Refining a minibinder against aldose 1-epimerase

The target is aldose 1-epimerase from Corynebacterium, an enzyme that interconverts the alpha and beta forms of sugars. The site is a face of beta strands and neighboring loops, where charged and polar side chains surround a few nonpolar ones.

The target sequence, which may cover just one domain, is: MDSLGEQPSNRAPVITISSGRYLAQIATYGGGIKSLTYDGRPLVETYPDDAFPPLNAGVVLAPWPNRTDAGAYDFQGQSYQLPITEPDRNNAIHGFVANAVWNIDLIRPARVILSTTIEPQQGWPWAIELAADYLLTDSGLRAQFTATTPHEAVPFGFGWHTYLSAQGAEVDKTTLRVGVDKQWMLDDRNLPTGELVQPTNDVSGGLPMAGKLLDDCFLAERTPVTTVLESQGVGVSMHCSEQFPWFQIFTPDPAWEMPYPGRGRSVAVEPMTTSPNGLNLGIDTIGAASPWHGTITISAYNKHS

The starting binder has 75 residues and meets the site with two helices: MTEEEKQKEFEETMRDLFKIQIHLIVLKRKLKEMLENPDETMFTAEELEKMIDLVDEALEAVLEIIDIPVDAHDR

All structures and binding outcomes here are computed predictions, not laboratory measurements.

At the start, the binder's first helix lays F18 against target Q144 and H293 and sets I22 over target A131 and its neighbors, while binder R29 pairs with target E129. The second helix rests L63 on target R111 and I113 and offers E60, D67 and D71 to target arginines. Each step makes replacements in the parent, meaning the best design so far, and is judged against it.

Swap in F18L and the binder is predicted to bind much like the parent. Leucine lies against target Q144 and H293 just as phenylalanine does, which suggests that a nonpolar side chain can serve here without being aromatic. The parent keeps F18.

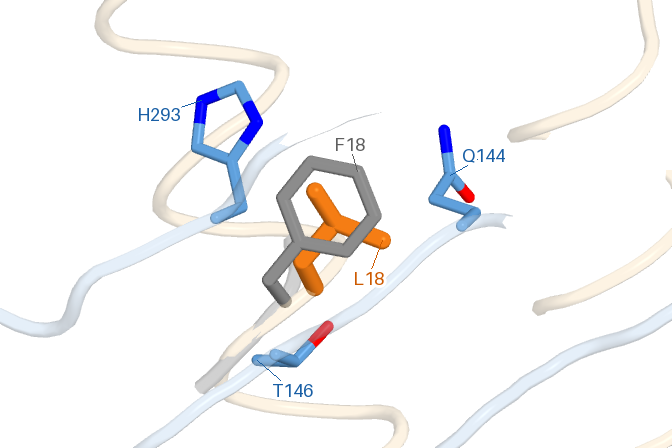
F18L beside target Q144, T146 and H293, with the old side chain in gray, the new one in orange and target residues in blue. Here and below, any dashes link polar atoms that lie close in one sampled model; a bond that most other predictions lack is treated as absent in the text.

The next step combines F18Q, V70A and D71R, and the outcome for predicted binding is a steep decline. The variant cannot be placed reliably on the target, so any explanation rests on the old contacts. Glutamine makes position 18 polar, alanine offers target R142 less surface than valine, and D71R turns a salt bridge with that arginine into a likely repulsion. Any of these could contribute, and none is kept.

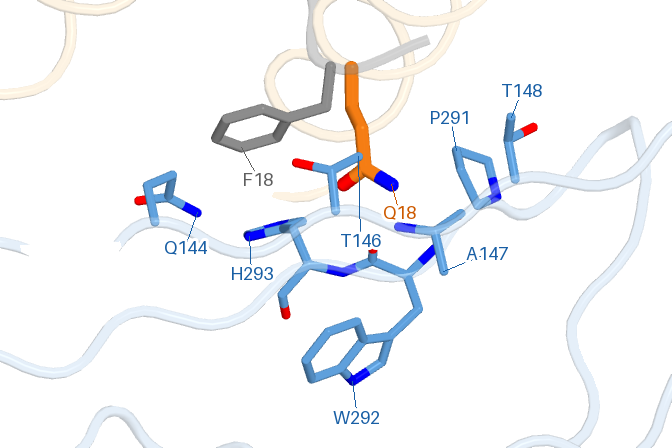
F18Q, with the variant laid onto the parent's pose, near target Q144, T146, P291 and H293.

The predicted affinity of the V70F variant, set against the parent, comes out ahead. On the second helix, phenylalanine keeps valine's contact with target R142, and its broad ring probably covers the long arginine side chain better. Binder Q21 also gains a hydrogen bond to target D133. This variant becomes the parent.

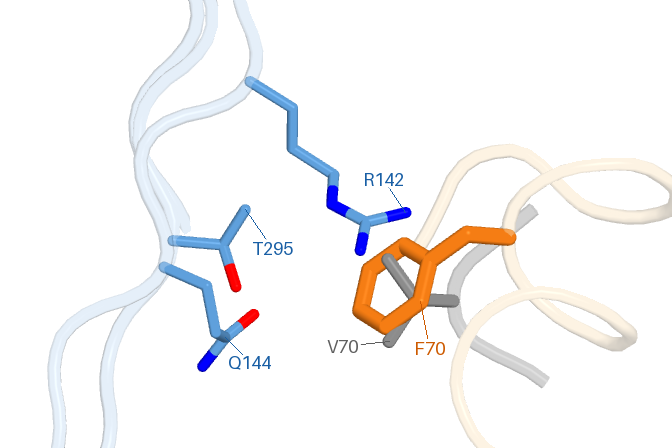
V70F with target R142, Q144 and T295.

Swap in Q21K, R29K and E40K and the design ends up a weaker predicted binder. On the first helix, K21 turns the hydrogen bond with target D133 into a salt bridge. K29 still reaches target E129 and S115 but loses the hydrogen bond to T117, perhaps because lysine lacks arginine's wide, forked tip. Binder position 40, in a loop, has no lasting contact either way. The effects cannot be separated, but a new salt bridge evidently does not guarantee a gain. The parent stays.

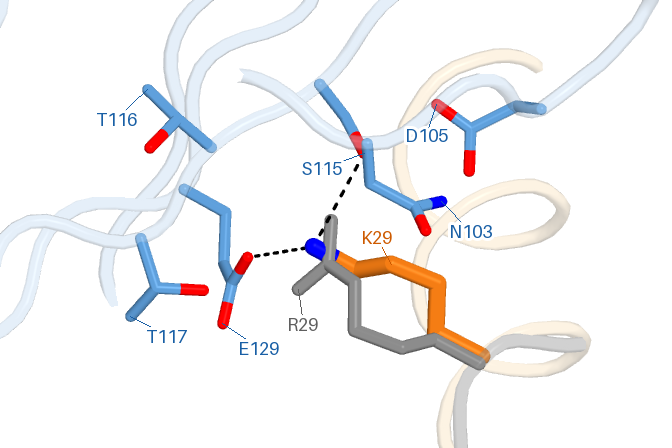
R29K with target D105, S115, T117 and E129.

Now F18Q is made alone, and predicted binding falls sharply. Where phenylalanine rests on target Q144 and H293, the glutamine variant yields no dependable bound arrangement. Since leucine is tolerated, the likely requirement is nonpolar bulk, even beside these polar partners. This replacement could also account for the earlier decline when it came with V70A and D71R. It is dropped.

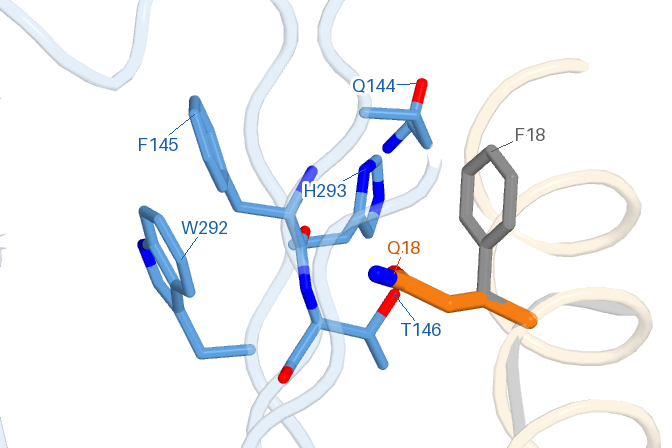
F18Q, superimposed on the parent's pose, near target Q144, T146, W292 and H293.

Set against the parent, a variant carrying Q21F, V26I and E60L comes out ahead in computed affinity. F21 gives up the hydrogen bond to target D133 and settles on target I113 and A131, a nonpolar patch well suited to a ring. I26, on the first helix, stays against target E129. L60 exchanges a salt bridge with target R108 for packing against L106 and R108. Added nonpolar contact plausibly outweighs the lost polar bonds, though no single replacement can claim the credit. All three enter the parent.

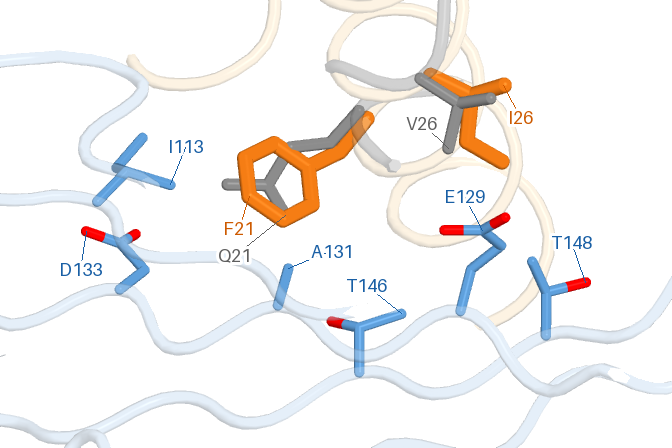
Q21F and V26I with target I113, E129, A131 and D133.

Swap in Q7H and the binder is expected to bind about as well as the parent. Glutamine, early in the first helix, has no regular partner, whereas histidine forms a hydrogen bond to target E242, and binder E11 gains one to target H293. Such bonds compete with water, which may explain why they add so little. The parent is unchanged.

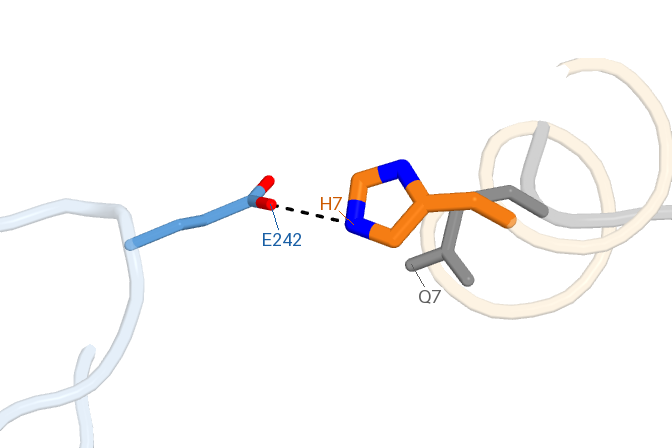
Q7H with target E242.

Two positions return to valine with I26V and F70V, and the predicted outcome is a decline. V26 still touches target E129. V70 still touches target R142 but loses the ring's contact with target T295. This agrees with the earlier gain from V70F alone and suggests that reach matters at position 70, although position 26 may contribute too. The parent retains I26 and F70.

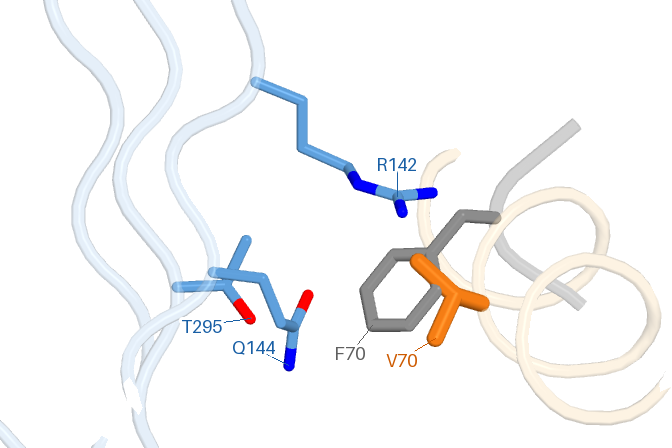
F70V with target R142, Q144 and T295.

The modelled affinity of a variant with E11N, L63M and R75T comes out far behind the parent's. N11 removes a negative charge near target E242 but finds no steady partner, and binder loop position 75 has none before or after. M63 keeps leucine's contacts with target R111 and I113 and adds L106. These contacts do not explain so large a loss. The variant is set aside.

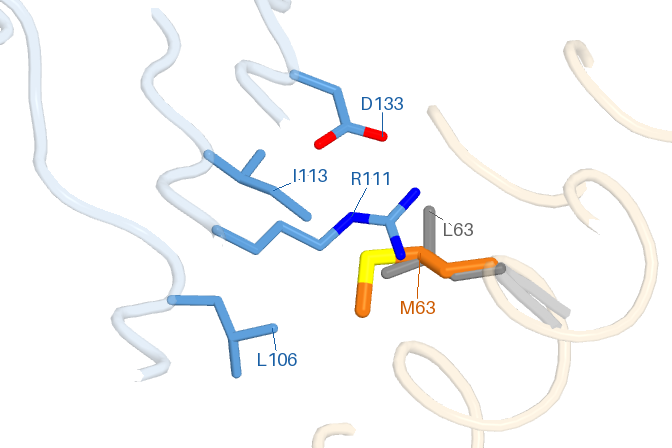
L63M with target L106, R111, I113 and D133.

Swap in H23K and L63M and the result is a much weaker predicted binder. Position 23, on the first helix, loses only a glancing touch with target T148. This time M63 leaves target R111 and I113 for D133, and the interface shifts. Binder F18 and L59 pick up contacts, but I22 loses target L130, A131 and A147, and binder D67 comes near the like-charged target D133. Methionine is now common to two large losses, suggesting that it seats the helix less well than branched leucine, though neither step isolates it. Both replacements are discarded.

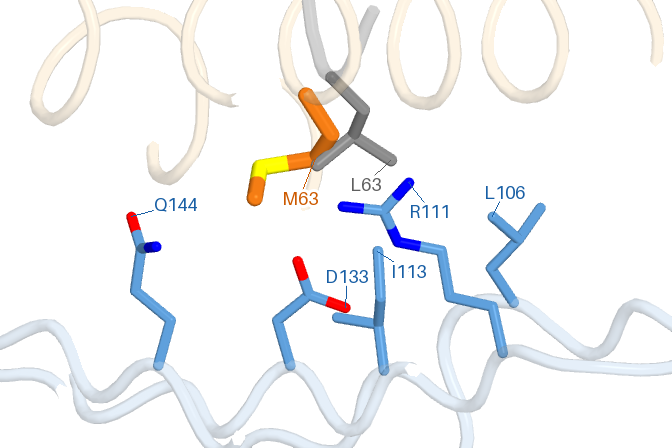
L63M with target R111, I113, D133 and Q144.

The binder next receives I22Y and L60F, and computed binding drops steeply. I22 nestles among target E129, L130, A131, T146, A147 and T148, whereas tyrosine keeps only E129 and T148, probably because it is too long for that spot. F60 merely grazes target R108 and loses L106, and binder K19 loses its hydrogen bond to the backbone of target A288. Either ring may be responsible, and neither is carried forward.

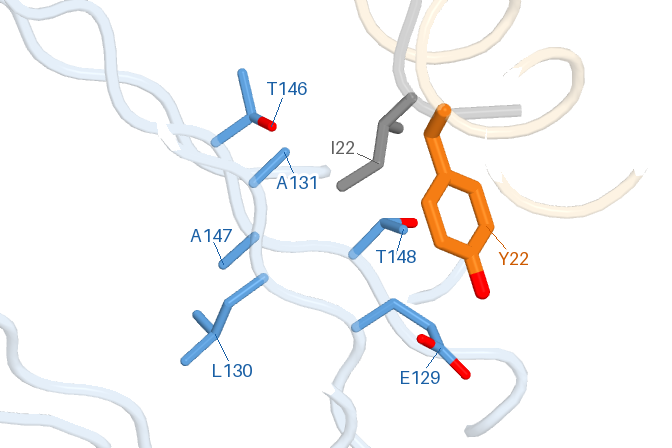
I22Y with target E129, L130, A131, T146, A147 and T148.

Compared with the parent, the L63H variant comes out far behind in predicted affinity. Leucine lies on target I113 and R111, but with histidine no trustworthy placement emerges. A polar ring presumably makes a poor partner for isoleucine and the hydrocarbon stem of arginine. Together with the methionine variants, this suggests that both shape and nonpolar character matter here. L63 stays.

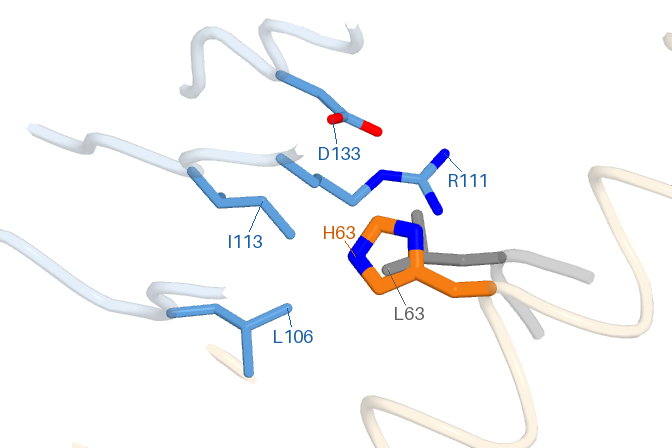
L63H with target L106, R111, I113 and D133.

Swap in L59V and L60T and predicted binding stays level with the parent's. On the second helix, V59 brushes target I113, where leucine has no steady contact, while T60 loses target L106 and only skims R108. Packing at position 60 therefore seems dispensable, unless V59 compensates. The parent is retained.

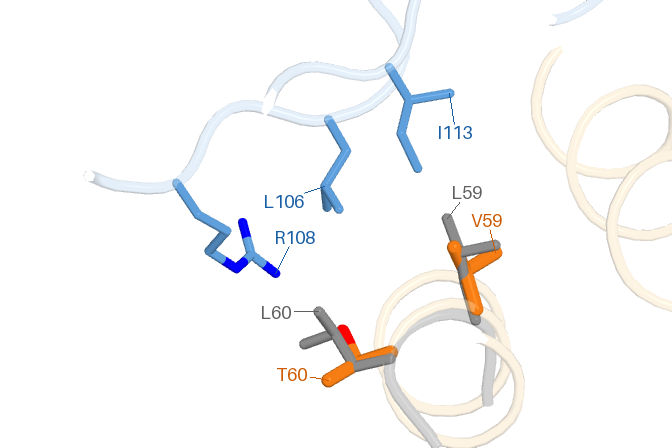
L60T and L59V with target L106, R108 and I113.

Q7H and K19G are made together, and the outcome for predicted binding is an improvement. Binder H7 and E11 again form hydrogen bonds to target E242 and H293, respectively. G19, on the first helix, loses lysine's bond to the backbone of target A288 and hardly reaches P291, while binder R15 gains contact with target S290. Because Q7H alone comes out even in this same parent, the gain points to K19G, at least alongside H7. Glycine usually destabilizes a helix, but removing the long side chain may let this one settle better against the target loop. Both replacements are kept.

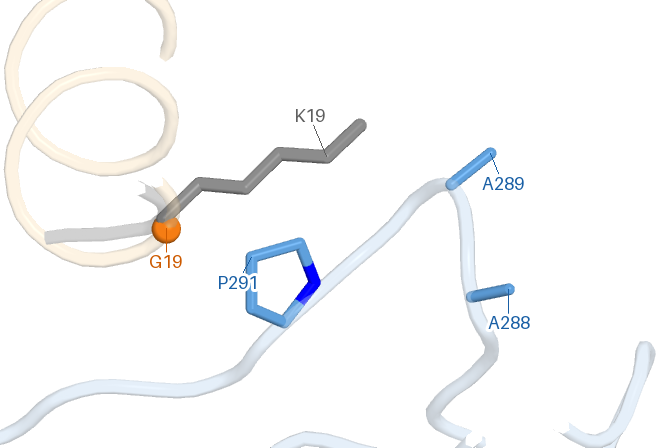
K19G with target A288, A289 and P291.

The variant from this last step is the best design overall, and it is predicted to bind far better than the start. It carries Q7H, K19G, Q21F, V26I, E60L and V70F: MTEEEKHKEFEETMRDLFGIFIHLIILKRKLKEMLENPDETMFTAEELEKMIDLVDEALLAVLEIIDIPFDAHDR

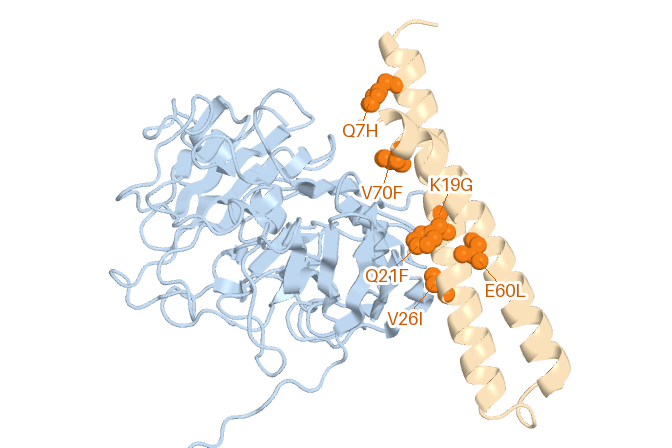
The whole final complex, with the target in pale blue, the binder in pale orange and side chains that differ from the start as orange spheres.

Against this target, the predictions favor well-fitted nonpolar side chains across the strands. On the binder, that means phenylalanine or leucine at 18 against target Q144 and H293, leucine at 63 against target R111 and I113, and phenylalanine at 70 against target R142 and T295. Grouped replacements also support F21 and I22 around target A131 and, less clearly, I26, while position 60 appears more forgiving.

Around this core, the favored design keeps complementary charges, with binder R29 facing target E129 and binder D67 and D71 facing the target's R111 and R142 patch. Glycine at 19, paired with H7, suits the edge by the target's loops. The predictions argue against polar side chains at binder positions 18 and 63 and, less directly, against methionine at 63, tyrosine at 22 and a positive charge at 71. They give little reason to add a hydrogen bond or salt bridge for its own sake.